Side-chain preferences of a minibinder against a bacterial DUF3304 protein

The target was a bacterial protein containing DUF3304, a domain of unknown function. Its binding site lay across several strands and their neighbouring loops, a surface of aromatic and acidic side chains interspersed with glycines. All structures and binding effects described here were predicted by computation, and none was measured in a laboratory.

Target sequence: MIDTMKRHWLKLLGAALMGGCAQAQPAGRAVTTVTFNYTDRYLGDIAVDGAWTGGADAFGMGGGAEGLLAPSDPSRKAVLHVRWVVADIYDVASNTYSRRPDEPRTAEVPVAWPYPTSPGYLVLHFYPDGHVEAELEADRPKRRIPPPPGYHR

Starting sequence of the 71-residue binder: QIRKYHLNIRSAIRFLKKHGLDPEELEDLFEENPDKLDGDGLKVIETDDEIIVRVRFKDGEVKELVFKKKQ

The starting binder paired its first strand with the target backbone at Gly64 and Glu66. Its Tyr5, Leu7, Phe15 and Lys18 gathered around target Trp52, while Arg10 and Arg14 reached from its first helix to target aspartates. Each variant carried substitutions in the binder and was compared with the baseline, the best design up to that point.

The first variant had arginine in place of Lys4, aspartate in place of Ser11 and tryptophan in place of Lys18. Predicted binding was improved. Arg4 preserved the backbone pairing with target Glu66, and Asp11, like serine, hydrogen-bonded to target Tyr42 and Gly55. Trp18 lay against target Asp45 as well as Trp52, and binder Asp40 no longer sat near the like charge of target Asp57. Broader packing and less repulsion may both have helped. All three substitutions entered the baseline.

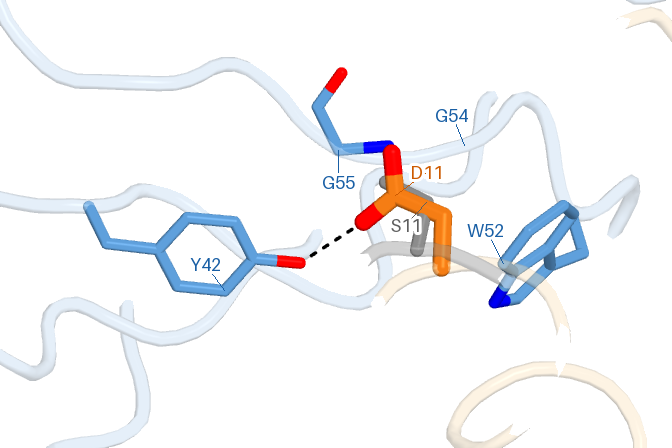
Aspartate (orange) in place of Ser11 (gray), with target Tyr42, Trp52, Gly54 and Gly55 (blue). Each close-up shows one of several predicted models, with close polar atoms joined by dashes; a bond that most other predictions lack is treated as absent in the text.

With threonine in place of Arg4, methionine in place of Leu7 and phenylalanine in place of Asn8, the modelled interaction became weaker. Thr4 still paired with target Glu66, Met7 still met target Trp52, and position 8 only grazed target Asp57 in either form. The contacts did not explain the loss.

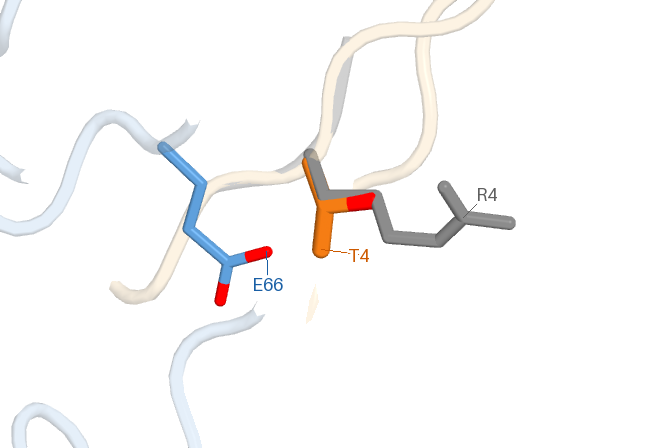
Threonine in place of Arg4 beside target Glu66, with the old binder overlaid on the new pose.

Proline in place of Arg3 and histidine in place of Arg10 greatly reduced predicted binding. Arg10 had rested on target Tyr42 and formed salt bridges with target Asp57 and Asp88, whereas the shorter, mostly neutral histidine found no lasting partner. Position 3 remained marginal, although proline may have distorted the strand. The binder shifted, and its Asp11 lost hold of target Gly55.

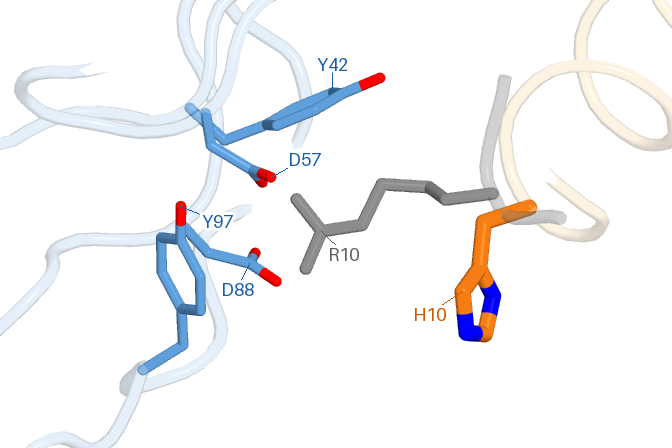
Histidine in place of Arg10, with target Tyr42, Asp57, Asp88 and Tyr97.

Leucine in place of Phe15, together with lysine in place of Asp49, left predicted binding essentially unchanged. Leucine maintained the hydrophobic contact with target Trp52, and position 49 stayed out of the interface. Elsewhere, binder Arg3 gained a hydrogen bond to the backbone of target Trp52, perhaps offsetting those that binder His6 lost to target Gly64 and Glu66. The baseline was retained.

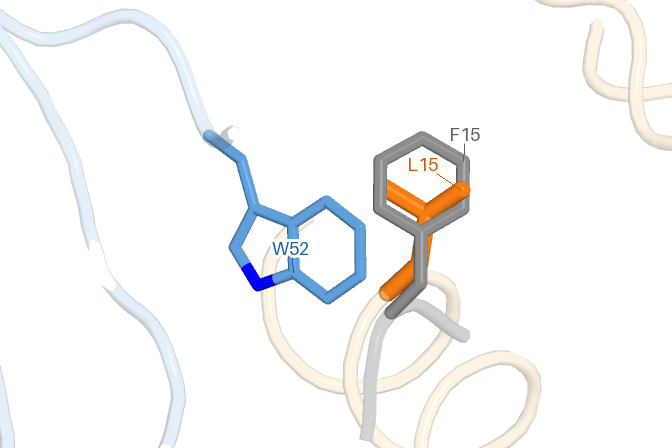
Leucine in place of Phe15, beside target Trp52.

The next variant carried histidine in place of Asp11 and glutamate in place of Asp48, and its modelled interaction was about as strong as the baseline's. His11 kept the hydrogen bonds to target Tyr42 and Gly55 and added packing against target Tyr42 and Ala56, while position 48 had no stable partner. Hydrogen bonding thus seemed more relevant than negative charge at position 11. Neither substitution was adopted.

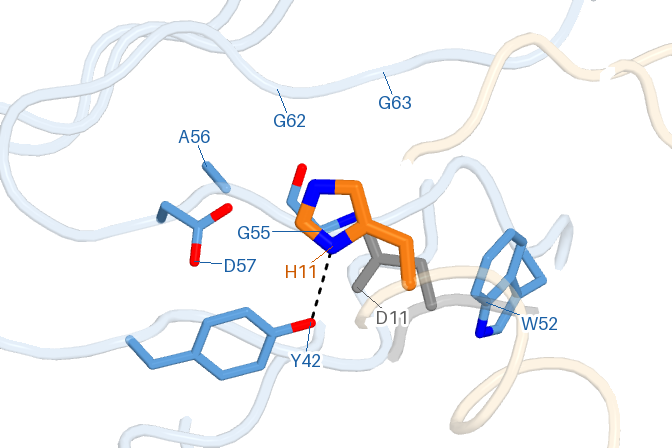
Histidine in place of Asp11, with target residues including Tyr42, Gly55 and Ala56.

Methionine in place of Tyr5, phenylalanine in place of Asp11 and histidine in place of Arg14 made the modelled interaction much weaker. The binder could not be placed reliably, so only the old contacts offered clues. Tyr5 had covered target Trp52 and Ala65, phenylalanine could not reproduce the side-chain hydrogen bonding of Asp11, and histidine was unlikely to sustain the salt bridges to target Asp45 and Asp102.

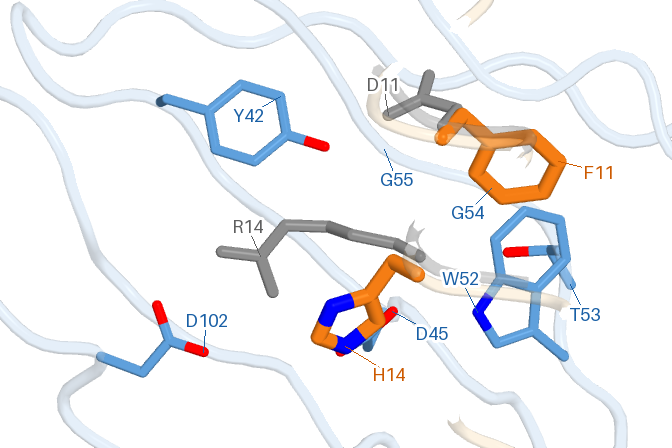
Phenylalanine in place of Asp11 and histidine in place of Arg14, overlaid on the earlier pose near target Tyr42, Asp45 and Gly55.

For leucine in place of His6, tyrosine in place of Asp11 and methionine in place of Phe15, predicted binding fell sharply, and no dependable arrangement emerged. Leucine lacked the polar group with which His6 had bonded to target Glu66. Tyrosine may have crowded target Gly55, and methionine removed a ring that had lain against target Trp52.

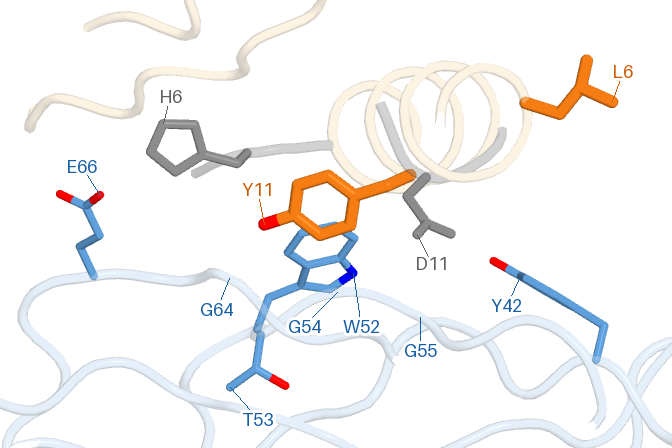
Tyrosine in place of Asp11 and leucine in place of His6, overlaid on the earlier pose near target Tyr42, Gly55 and Glu66.

Lysine in place of Arg14 was combined with leucine in place of Trp18. Predicted binding was greatly reduced. In a shifted pose, Lys14 kept the salt bridge to target Asp45 but lost target Asp102 and the packing on Tyr42. Leu18 reached only target Trp52, and binder Arg10 parted from target Asp57. Conserving charge and hydrophobicity was apparently insufficient without the broad, flat groups of arginine and tryptophan.

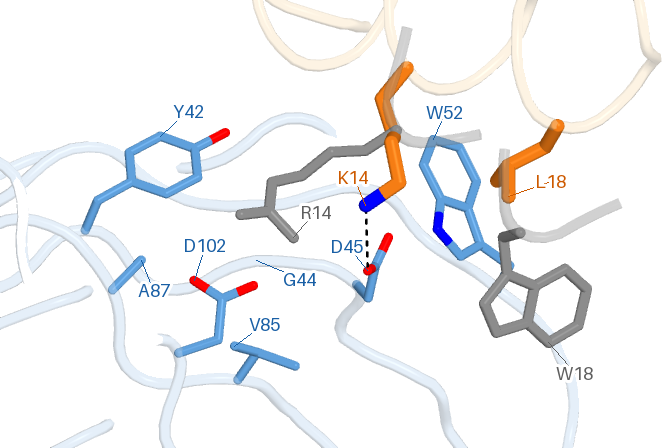
Lysine in place of Arg14 and leucine in place of Trp18, with target Tyr42, Asp45, Trp52 and Asp102.

A variant with histidine in place of Arg3, glutamine in place of Arg14 and tyrosine in place of Phe15 gave a far weaker modelled interaction and an uncertain pose. Arg3 had only brushed the target. The likelier causes were the loss of positive charge facing target Asp45 and Asp102, and a new hydroxyl in the hydrophobic cluster around target Trp52.

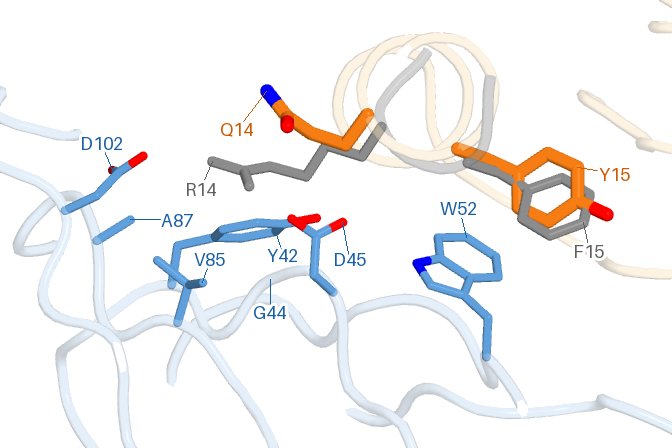
Glutamine in place of Arg14 and tyrosine in place of Phe15, with target Asp45, Trp52 and Asp102.

Glutamine in place of Tyr5, arginine in place of His6 and histidine in place of Trp18 severely reduced predicted binding. The new contacts could not be established. His6 had bonded to target Glu66, and Tyr5 and Trp18 had both lain on target Trp52, which their smaller, more polar replacements probably covered less well.

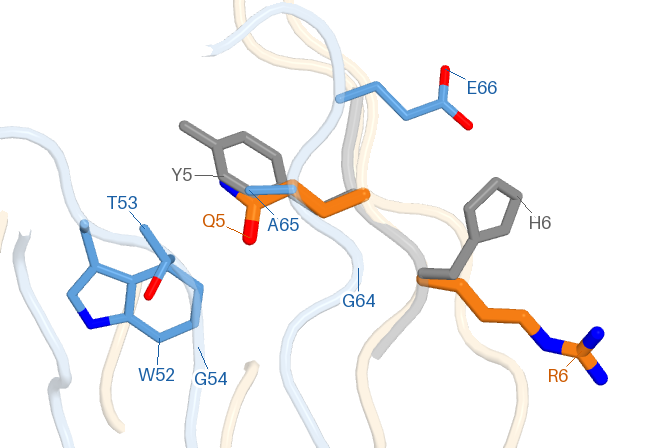
Glutamine in place of Tyr5 and arginine in place of His6, overlaid on the earlier pose near target Trp52, Ala65 and Glu66.

When the binder carried tyrosine in place of Arg10, leucine in place of Phe15 and aspartate in place of Trp18, the modelled interaction weakened greatly, leaving no trustworthy pose. Since Leu15 had been tolerated earlier, suspicion fell on the other two. Tyr10 could not form salt bridges with target Asp57 and Asp88, and Asp18 would have brought negative charge close to target Asp45.

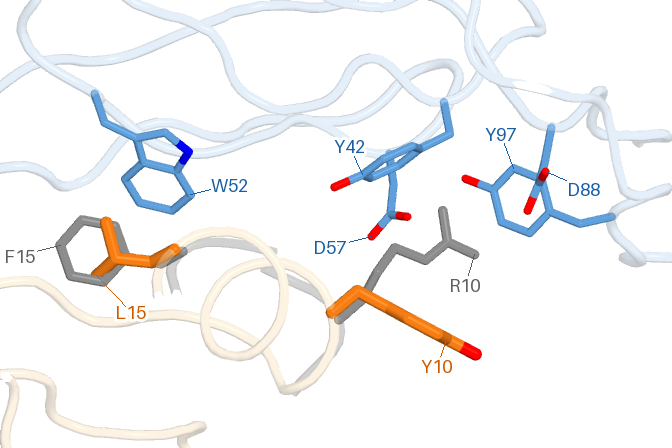
Tyrosine in place of Arg10 and leucine in place of Phe15, overlaid on the earlier pose near target Tyr42, Trp52 and Asp57.

Another variant had methionine in place of Leu7, glutamate in place of Asp11 and lysine in place of Arg14. Its predicted binding was much reduced, and it docked differently. Met7 stayed on target Trp52. The longer Glu11 kept target Tyr42 but exchanged the backbone of target Gly55 for that of Asp45, bringing like charges together. Lys14 again missed target Asp102, plausibly compounding that repulsion.

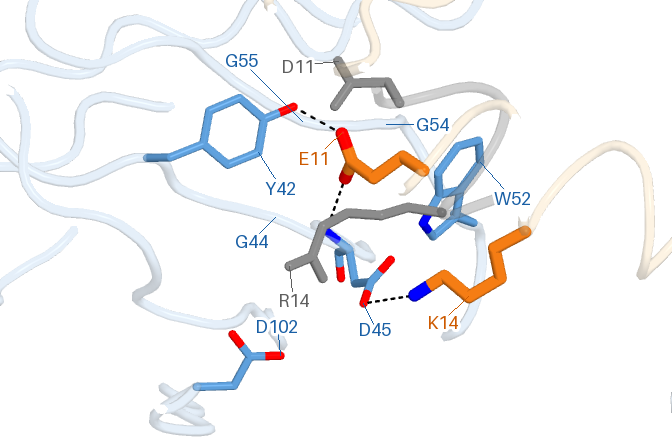
Glutamate in place of Asp11 and lysine in place of Arg14, with target Tyr42, Gly44, Asp45 and Asp102.

Valine in place of Arg4, phenylalanine in place of Arg14 and tyrosine in place of Phe15 left the modelled interaction far weaker and its geometry unresolved. Valine could in principle have kept the backbone bond to target Glu66. Phenylalanine, however, offered no charge to target Asp45 and Asp102, and Tyr15 again added polarity near target Trp52.

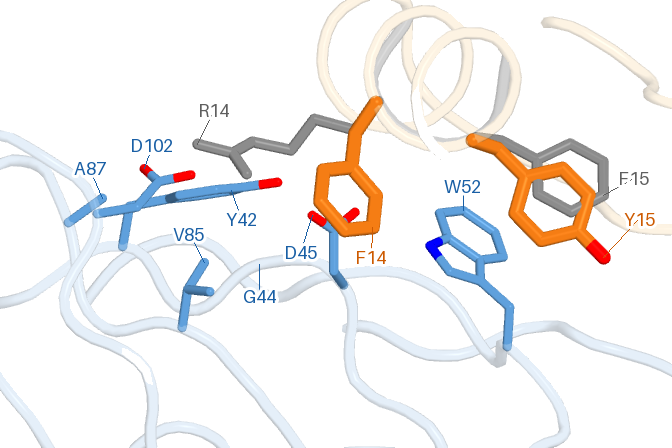
Phenylalanine in place of Arg14 and tyrosine in place of Phe15, overlaid on the earlier pose near target Asp45, Trp52 and Asp102.

With methionine in place of Arg3 and leucine in place of Phe15, the modelled interaction became stronger. Where arginine had merely skimmed the surface, Met3 settled against target Gly67 and Leu68, while Leu15 kept contact with target Trp52. The binder shifted, its Gln1 and Tyr5 gaining hydrogen bonds to the target backbone at Gly67 and Trp52, respectively. In exchange, binder His6 lost its hydrogen bonds and Asp11 released target Gly55. The earlier neutral result with Leu15 pointed to the nonpolar packing of Met3, though that substitution was never tested alone. Both joined the baseline.

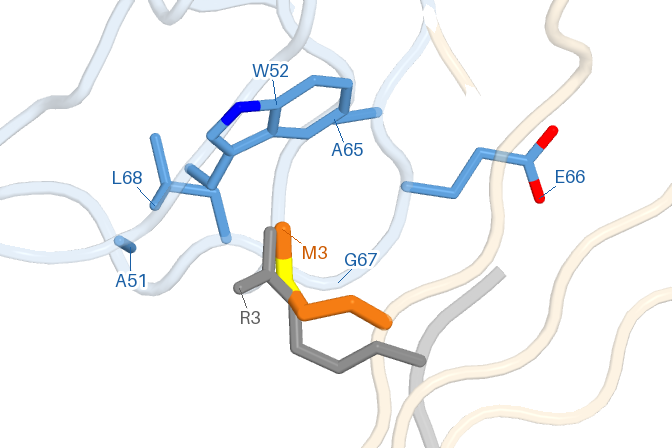
Methionine in place of Arg3, with target residues including Trp52, Gly67 and Leu68.

On this baseline, asparagine in place of Gln1, tyrosine in place of Arg10 and glutamate in place of Trp18 sharply reduced predicted binding. No reliable complex was obtained. Asparagine may have been too short to reach target Gly67, tyrosine forfeited the salt bridge to target Asp57, and glutamate put an acid where a large ring had met target Asp45 and Trp52.

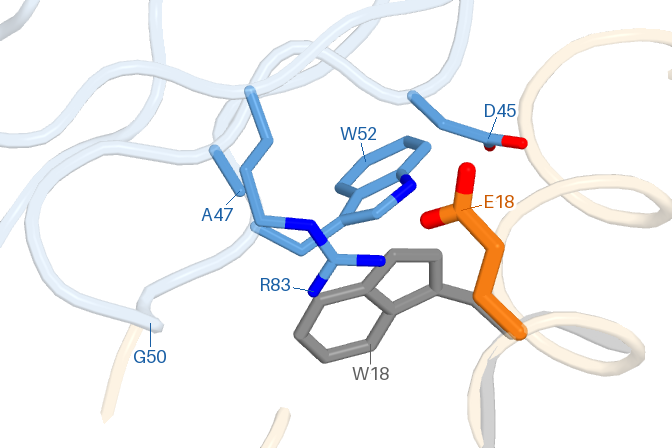
Glutamate in place of Trp18, overlaid on the earlier pose near target Asp45, Trp52 and Arg83.

Glutamate in place of Gln1, arginine in place of Leu7 and tyrosine in place of Leu15 produced a much weaker modelled interaction, with the binder's position in doubt. Gln1 had bonded to target Gly67, and both leucines had touched target Trp52. Burying a charge and a hydroxyl against that ring was probably costly.

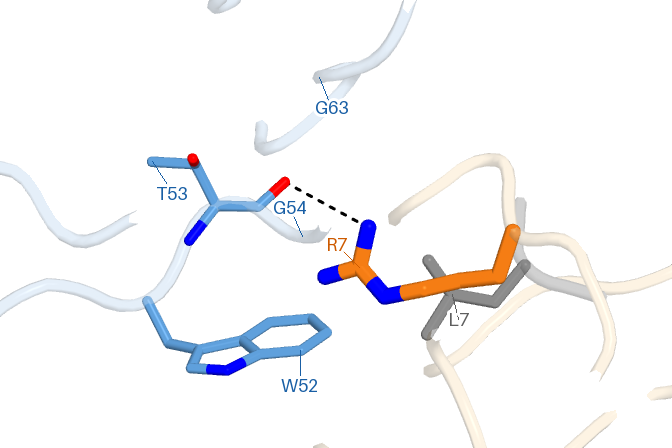
Arginine in place of Leu7, with target Trp52, Thr53, Gly54 and Gly63.

Leucine in place of Tyr5 was paired with isoleucine in place of Arg14, and predicted binding dropped steeply. Without a dependable pose, the explanation rested on what had been removed. Tyr5 had spanned target Trp52, Thr53 and Ala65 and supplied a hydrogen bond, while Arg14 had bridged target Asp45 and Asp102. Shorter aliphatic side chains seemed ill suited to either role.

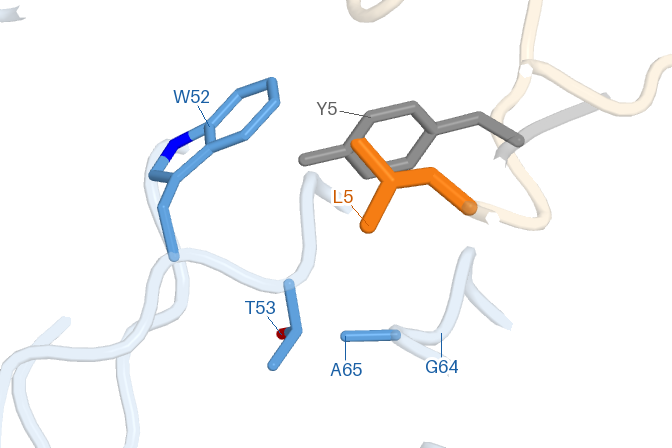
Leucine in place of Tyr5, with target Trp52, Thr53, Gly64 and Ala65.

Serine in place of Ile2, glutamate in place of Leu7 and tyrosine in place of Asp11 greatly weakened the modelled interaction and left its arrangement uncertain. Ile2 had been peripheral. More probably, glutamate disrupted the nonpolar packing on target Trp52, or tyrosine was too large for the space beside target Tyr42.

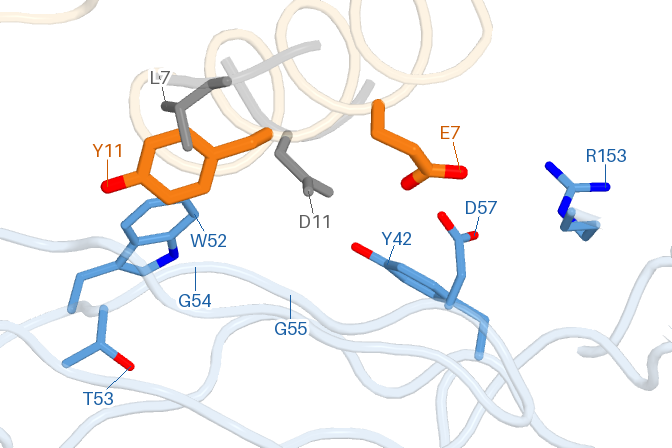
Tyrosine in place of Asp11 and glutamate in place of Leu7, overlaid on the earlier pose near target Tyr42, Trp52 and Gly55.

The best design overall therefore differed from the start by Met3, Arg4, Asp11, Leu15 and Trp18. Its predicted binding was improved over that of the starting binder, and its interface was modelled with confidence.

Final sequence: QIMRYHLNIRDAIRLLKWHGLDPEELEDLFEENPDKLDGDGLKVIETDDEIIVRVRFKDGEVKELVFKKKQ

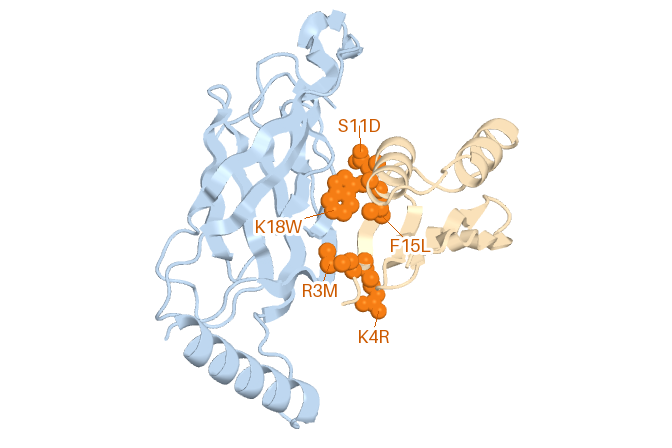
The final complex, with the target in pale blue, the binder in pale orange and side chains differing from the start as orange spheres.

Because substitutions always came in groups, the preferences of single positions remained inferences. The predictions favored a binder that enclosed target Trp52 with tyrosine at position 5, leucine at 7, leucine or phenylalanine at 15 and tryptophan at 18. Along the strand, they favored backbone pairing between position 4 and target Glu66, with methionine at 3 against target Gly67 and Leu68. On the helix, they favored arginines at 10 and 14, lying on target Tyr42 and reaching target Asp57, Asp45 and Asp102, with a compact hydrogen-bonding residue such as aspartate or histidine at 11. They disfavored every variant that replaced either helix arginine, even with lysine, as well as those with proline at 3, a nonaromatic residue at 5, a charge at 7, phenylalanine, tyrosine or glutamate at 11, tyrosine at 15, or a smaller or acidic residue in place of Trp18.